# A Nanobody Interface with a Fungal Hydrophobin

The starting design is a nanobody of 123 residues, modelled against several strands and a neighbouring loop of a hydrophobin from Agaricomycetes. All structures and effects described here come from computational prediction, and real binding may differ.

Target sequence: MMLKAQLAVLLPMISSAIAICPGFNFGVGNVIPLGNGVNRWNVYNSNCDVVDGLTTNQNPCTSGTFGCTPPPILFNRYTNSFTGLIYNCRPDPNSGRCGNDVISVCCRNDGN

Starting nanobody: EVQLVESGGGLVQPGGSLRLSCAASGFTFSIYTMGWFRQAPGQEREFVALITESGRYTDYSDSARGRFTISRDNAKNTVYLQMNSLKPEDTGVYFCAAKLVRRLAPPIEANYWGQGTQVTVSS

In silico complex, binder last:
């Protein structure tokens, strides 16, 4: 009956039909503070499965996992720590979100 | 005491097929991303395929895509690589690998490697 008249908003955000970063391999989420100076970034595939990430108490731009633009700082390179494959990243107007995690950059291996 | 034990390698003619298996023990297999890598003599180890813990996402190197299929059976703690249309350039030692990928993982993630199984593709 009164089962969330606003649930219509959830379908585009949660359903399996929602894709992030169309035309890209991966999306990188926003910072997740874990306390004590430790931060996490998730790397998602188009279906919002977490397929990689970085947890660090150091500058993420020196991690080996992410490269960064000059200020304003954005991730512009993602190197998968398991495969060693390198992806170029940039913001995209259709980047989307995975649950509550807003996608900051979209990454693919053919460059842009 | 983590162990990843590969099997199913062997000698096969070009165009043939092999199915590799990797039996895992000593860790919680169902929460690890699993992968296959290969190494030819004198070459660096290269990525072949990966599969996430749930099996919902797979990825392949360009050389493997369309010919190889990775799968997993979490009830048997086993990951598989079905290799079809094998070519001489697929020759090498194939390694199973495990990596823990979690949203809020600690700063240090463990990677485990098997000892490898030889695949030789030649006439």
């Amino acid at each position: 009956m009164m089962l969330k008249a606003q649930l219509a908003v959830l379908l585009p955000m949660i359903s399996s039909a929602i894709a992030i970063c169309p035309g890209f391999n991966f999306g990188v989420g926003n910072v997740i503070p874990l306390g004590n100076g430790v931060n996490r970034w998730n790397v998602y595939n188009s279906n919002c499965d977490v397929v990689d990430g970085l947890t660090t108490n150091q500058n993420p731009c020196t991690s080996g996992t992410f490269g960064c633009t000059p200020p304003p700082i954005l991730f512009n390179r993602y190197t998968n720590s398991f495969t060693g494959l390198i992806y170029n990243c940039r913001p995209d107007p259709n980047s989307g979100r995975c649950g509550n995690d807003v996608i900051s950059v979209c990454c693919r291996n053919d460059g842009n | 005491e983590v162990q990843l034990v590969e099997s199913g390698g062997g000698l096969v003619q070009p165009g043939g097929s092999l199915r590799l298996s990797c039996a895992a023990s000593g860790f919680t297999f169902s929460i690890y991303t699993m992968g296959w890598f290969r190494q030819a003599p004198g070459q660096e180890r290269e990525f072949v395929a990966l599969i996430t813990e749930s099996g919902r996402y797979t990825d392949y190197s360009d050389s493997a895509r369309g010919r190889f299929t990775i799968s997993r059976d979490n009830a048997k703690n086993t990951v598989y690589l079905q290799m079809n249309s094998l070519k001489p350039e697929d020759t090498g030692v194939y390694f199973c690998a495990a990596k823990l990928v979690r949203r809020l993982a600690p700063p240090i993630e463990a990677n485990y490697w098997g000892q490898g199984t030889q695949v030789t593709v030649s006439s």

Numbering is sequential along each chain and follows no antibody scheme. The target loop bearing F82 rests among binder T33 in CDR1, L50 in CDR2, A97 and K99 in CDR3, and framework F37. Binder F37 and F47 both meet target T83, F47 also touches target L85, and K99 hydrogen bonds to target S81.

On the strands, binder T52, Y57 and V101 gather around target V51. Binder R56 forms a salt bridge with target D49, and binder R103 makes a backbone hydrogen bond to target R40. Each candidate carries mutations in the binder and is compared with the reference, the best design up to that point.

## CDR3 along the target surface

The first candidate changes P to A at position 107 and I to E at position 108. Neither original residue keeps in contact with the target. The result is a large predicted gain, and this candidate becomes the reference.

The new residues make no lasting contact either, but binder R103 gains a backbone hydrogen bond to target T55, and binder P106 settles against target T56. The effect is probably indirect. Proline restricts the backbone, so removing it may let the loop fit the strands better, although this pair alone cannot assign the credit.

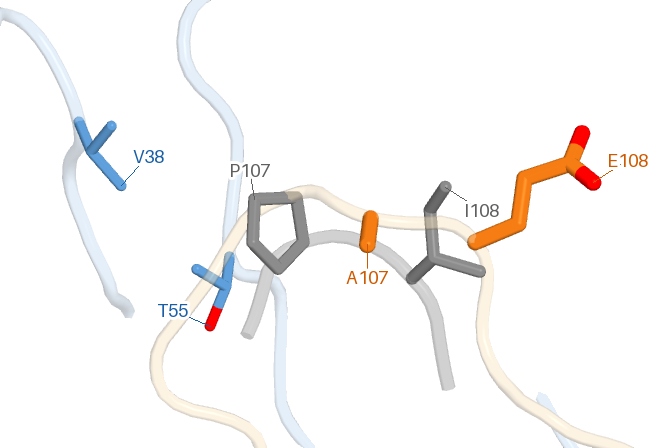
P to A at position 107 and I to E at position 108 with target V38 and T55, showing old side chains in gray, new ones in orange and target residues in blue. The close-ups each come from a single predicted structure, whose polar contacts are dashed; the text counts only contacts that most of the models share.

V to F at position 101 is next combined with R to E at position 102. In the reference, V101 makes a backbone hydrogen bond to target R40, and R102 lies against target V50. Predicted binding is much weaker, and no reliable binding arrangement emerges. The phenyl ring may crowd the strands, or glutamate may be unwelcome near acidic target D49 and D52.

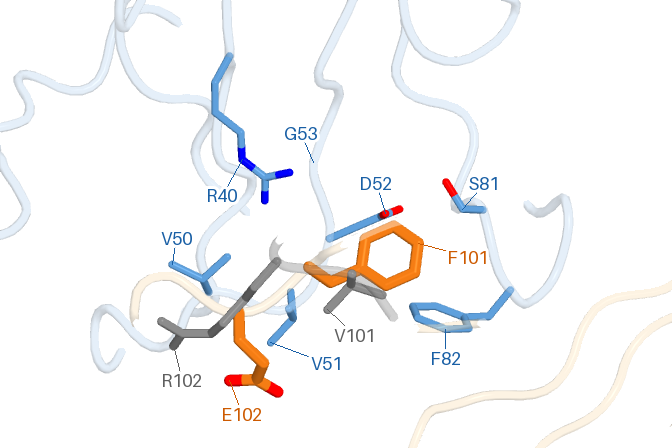
V to F at position 101 and R to E at position 102, with target R40, V50, V51 and D52.

Another candidate pairs P to K at position 106 with A to Y at position 110. P106 touches target V38 and T56, while A110 has no regular partner. The pair is predicted to destabilize the complex greatly, leaving the binder's placement uncertain. Loss of the proline's compact, rigid contact is a plausible cause, but the added bulk of tyrosine could also disturb the loop.

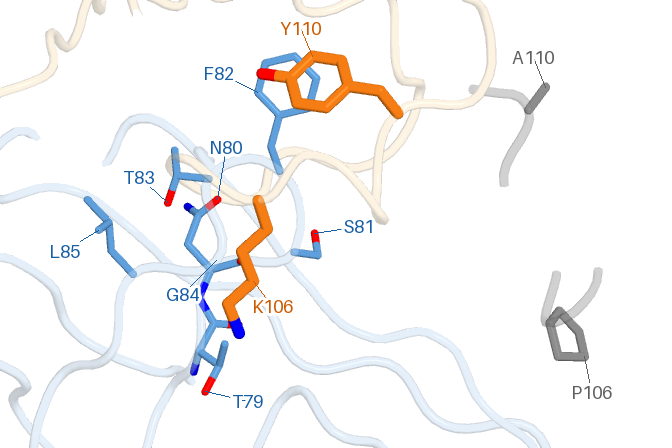
P to K at position 106 and A to Y at position 110, overlaid on the reference pose with target T79 through L85.

At position 103, arginine hydrogen bonds with target T55 through interactions involving the backbone. Mutating R to S at position 103 is predicted to be beneficial, and the mutation is carried forward into the new reference.

S103 makes backbone hydrogen bonds to both target R40 and T55. Binder L104 now reaches target L34, although binder L50 loses its contact with target F82. Backbone bonding needs no long side chain, and a small, neutral serine probably approaches target R40 more easily than another positively charged arginine does.

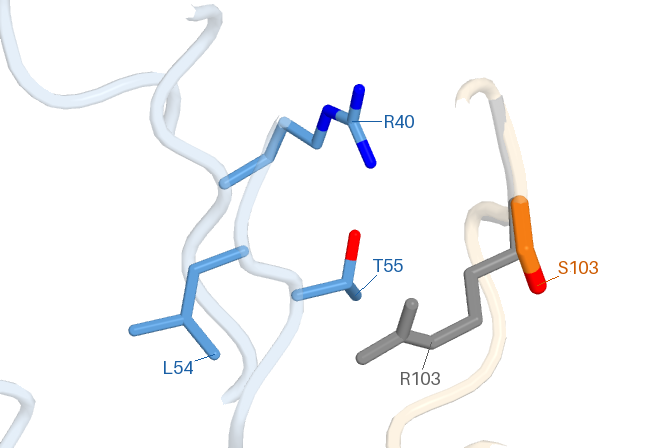
R to S at position 103, with target R40, L54 and T55.

K to Y at position 99 comes together with A to N at position 105. K99 lies against target S81 and F82, and A105 only grazes target T55. A large predicted loss follows, with no well-defined complex. A rigid ring may not fit where the flexible lysine does, though the asparagine's contribution cannot be separated.

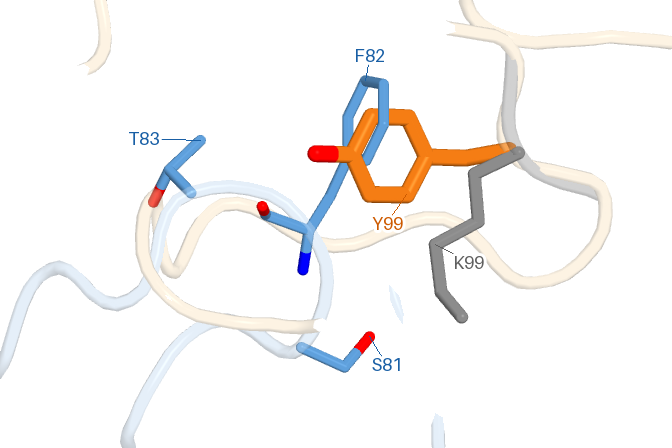
K to Y at position 99, overlaid on the reference pose with target S81, F82 and T83.

Changing E to I at position 108 restores the starting residue at a site with no persistent target contact. The mutation is predicted to be neutral, and the reference keeps E108. Isoleucine likewise finds no steady partner. This suggests that the earlier gain owes more to A107, with the caveat that position 103 has changed in between.

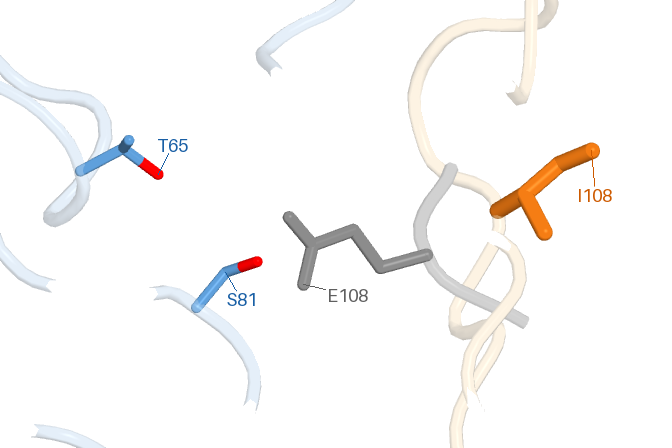
E to I at position 108, with target T65 and S81.

The next candidate changes K to R at position 99 and P to R at position 106. The lysine contacts target S81 and F82, and the proline target V38 and T56. Predicted binding is far weaker, and the binder cannot be placed with confidence. Position 99 keeps its charge, so the likelier causes are arginine's broader tip there or the replacement of P106.

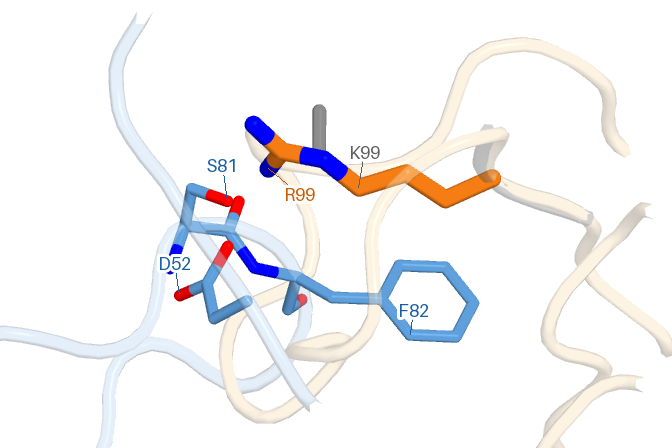
K to R at position 99, overlaid on the reference pose with target D52, S81 and F82.

R to W at position 102 and P to Q at position 106 replace residues that rest on target V50 and on target V38 and T56, respectively. Together they are predicted to be strongly deleterious, and the new contacts cannot be read reliably. Lysine, arginine and glutamine at 106 all accompany large losses, which suggests a need for proline, although each comes with a second mutation.

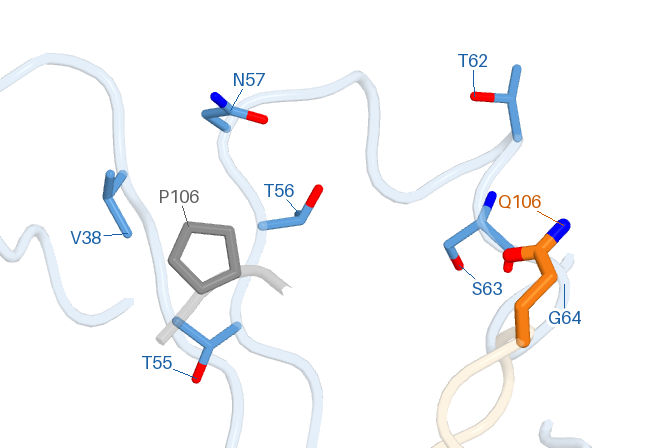
P to Q at position 106, overlaid on the reference pose with target V38, T55, T56 and N57.

## CDR2 and CDR3 on the strands

Binder Y57 spans target F26, N45 and V51. Mutating Y to L at position 57 gives a large predicted loss. Leucine contacts target D49 instead, and neighbouring binder R56 no longer nestles against that aspartate. Hydrophobicity alone seems insufficient: the broad aromatic ring probably covers a patch that leucine cannot, and may help to position R56.

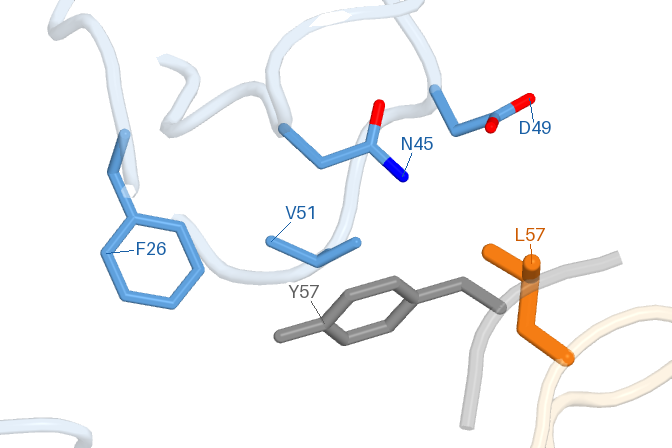
Y to L at position 57, with target F26, N45, D49 and V51.

L to F at position 104 enlarges the side chain that meets target L34. Predicted binding is essentially unchanged, so the reference retains leucine. Phenylalanine only brushes target L34, V38 and T55. Binder S103 and E109 gain hydrogen bonds to target T55, and binder N111 reaches target F82, but S103 loses its backbone bond to target R40. These changes appear to offset one another.

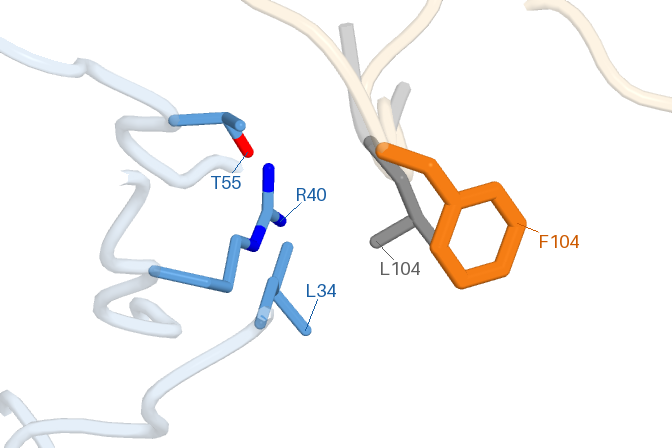
L to F at position 104, with target L34, R40 and T55.

R to G at position 56 is paired with A to Y at position 110. R56 lies against target D49 and forms a salt bridge with it, whereas A110 has no consistent contact. The combination is predicted to destabilize the complex severely, and no dependable orientation is found. Glycine cannot supply the salt bridge, which is a likely explanation, but Y110 may contribute.

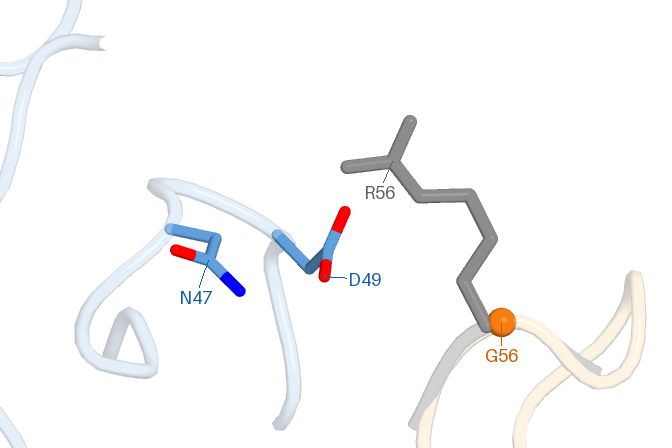
R to G at position 56, overlaid on the reference pose with target N47 and D49.

Y to E at position 57 puts a carboxylate in place of the ring that contacts target F26, N45 and V51. The predicted loss is large. Glutamate makes only a glancing contact with target N45, and binder R56 again loses its close fit against target D49. As with leucine, the missing ring is the probable cause, here perhaps compounded by a negative charge near that aspartate.

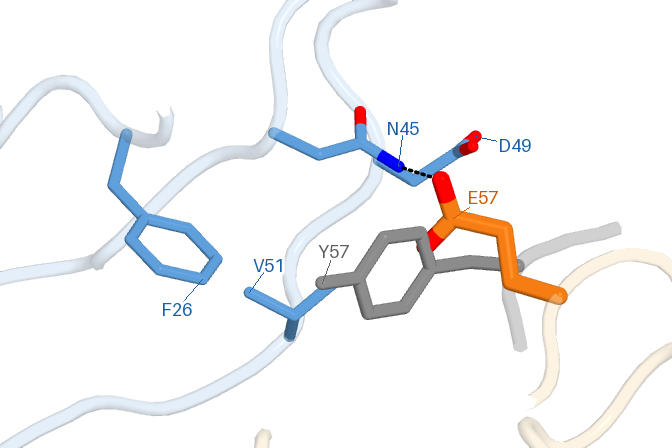
Y to E at position 57, with target F26, N45, D49 and V51.

In the current reference, binder V101 sits against target V51 and D52 and makes a backbone hydrogen bond to target R40. V to R at position 101 is predicted to be highly deleterious, with no convincing bound structure. Although arginine could in principle pair with target D52, it is probably too long for a site where the backbone runs so close to the target.

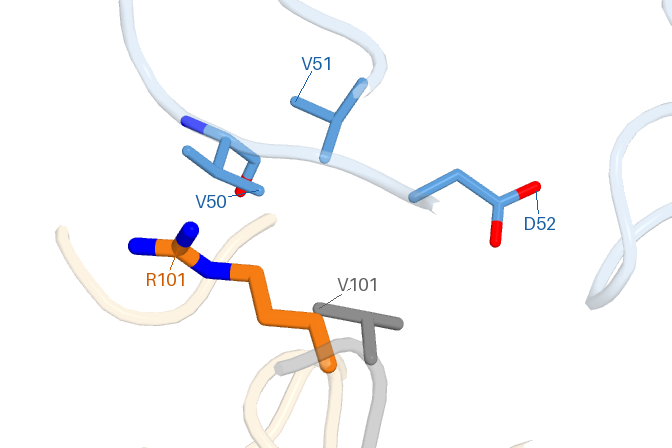
V to R at position 101, with target V50, V51 and D52.

## Around target F82 and the D49 strand

T to M at position 33 is combined with R to W at position 102. T33 touches target F82, and R102 touches target V50. Predicted binding is weaker.

M33 reaches both target V51 and F82, and W102 stays on target V50. Binder L50 regains target F82, binder V101 adds target V50, and binder S103 adds a hydrogen bond to target R40, while binder L104 loses target L34. These contacts do not readily explain the loss. Still, W102 is compatible with a defined complex here, which points further toward Q106 in the earlier pairing.

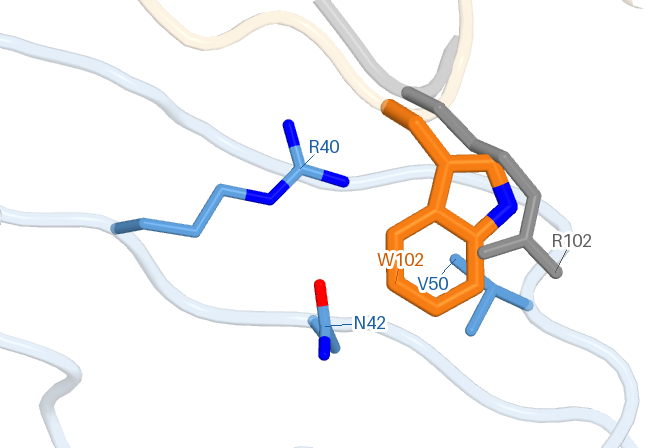
R to W at position 102, with target R40, N42 and V50.

Binder A98 lies just within reach of target F82. Changing A to V at position 98 produces a large predicted loss, and the binding geometry becomes uncertain. So slight a contact hardly accounts for this. A branched side chain may distort the base of CDR3, where binder A97 and K99 both meet target F82.

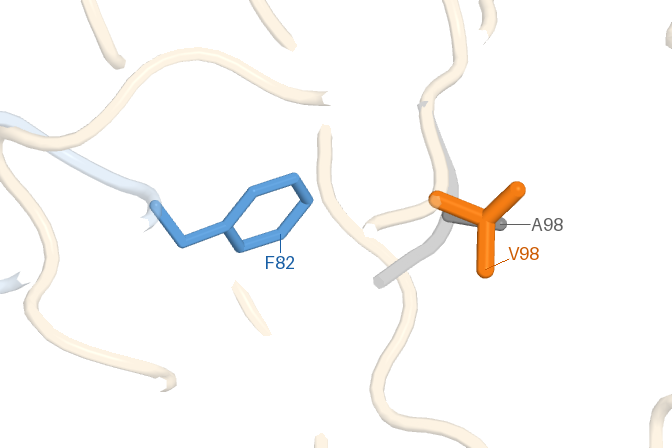
A to V at position 98, overlaid on the reference pose with target F82.

R to E at position 56 reverses the charge of the residue that forms the salt bridge with target D49. This mutation is predicted to destabilize the complex greatly. E56 remains close to the aspartate, so an attraction presumably becomes a repulsion. The single change supports the view that losing R56 also matters in the glycine candidate.

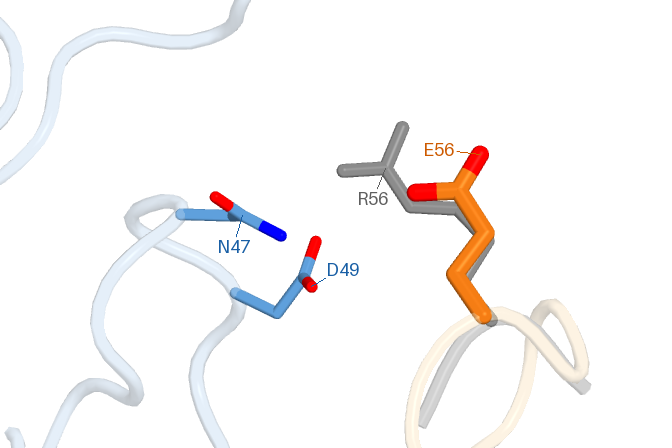
R to E at position 56, with target N47 and D49.

Another candidate joins R to G at position 56 with V to M at position 101. The arginine pairs with target D49, and the valine contacts target R40, V51 and D52. Predicted binding is much weaker, without a trustworthy model of the interface. Either mutation could be responsible, since one removes the salt bridge and the other, like phenylalanine and arginine before it, enlarges position 101.

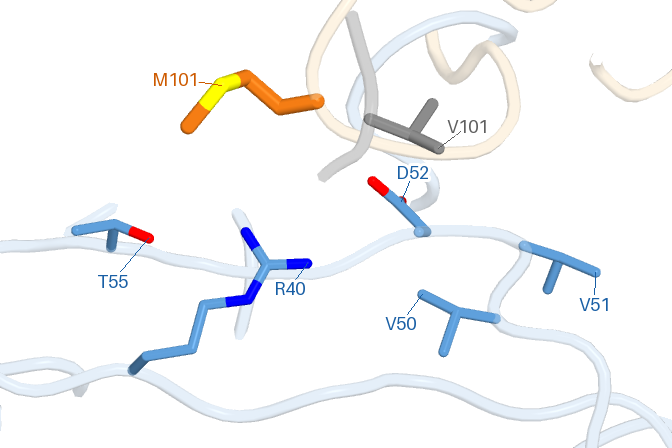
V to M at position 101, overlaid on the reference pose with target R40, V50, V51 and D52.

K to W at position 99 places an indole where lysine runs alongside target S81 and F82. It is predicted to be strongly deleterious, and the binder has no clear placement. Because this mutation stands alone, it shows that position 99 itself is sensitive. A need for a slender, flexible side chain would also fit the tyrosine and arginine candidates.

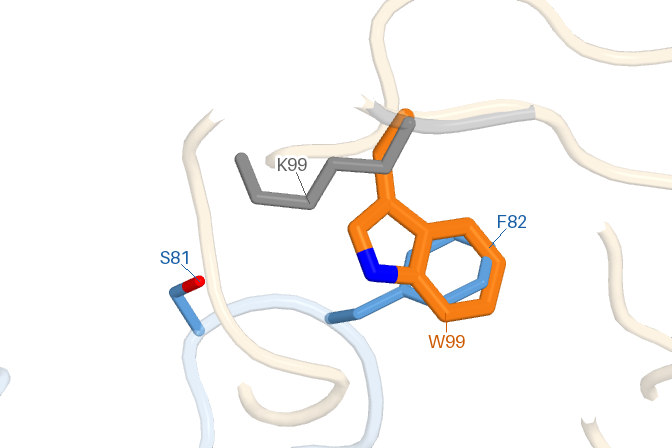
K to W at position 99, overlaid on the reference pose with target S81 and F82.

## The interface as a whole

The best design carries R to S at position 103, P to A at position 107 and I to E at position 108. Its predicted binding is much stronger than that of the starting design, and its interface is modelled with moderate confidence.

Final nanobody: EVQLVESGGGLVQPGGSLRLSCAASGFTFSIYTMGWFRQAPGQEREFVALITESGRYTDYSDSARGRFTISRDNAKNTVYLQMNSLKPEDTGVYFCAAKLVRSLAPAEEANYWGQGTQVTVSS

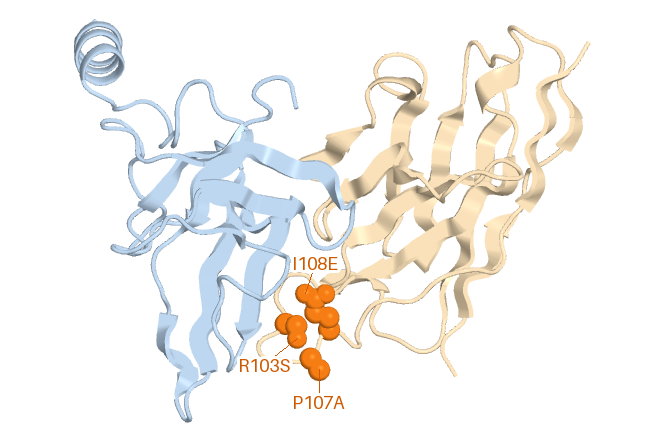
The whole final complex, with the target in pale blue, the binder in pale orange and the side chains that differ from the start as orange spheres.

Around target F82, T83 and L85, the predictions favor a largely hydrophobic cradle of binder T33, F37, F47 and A97, with a small residue at 98 and lysine at 99. In CDR2, they favor a positive side chain at 56 facing target D49 and an aromatic ring at 57 across target F26, N45 and V51.

In CDR3, they favor compact residues, V101 and S103, that allow backbone hydrogen bonds to the target strands at R40 and T55. Binder R102 rests on target V50, leucine or phenylalanine serves at 104, and proline appears preferred at 106 against target V38 and T56. Alanine at 107 probably helps through loop shape, while 108 accepts glutamate or isoleucine. The predictions argue against acidic residues at 56 or 57, loss of the ring at 57, and extra bulk at 98, 99 or 101.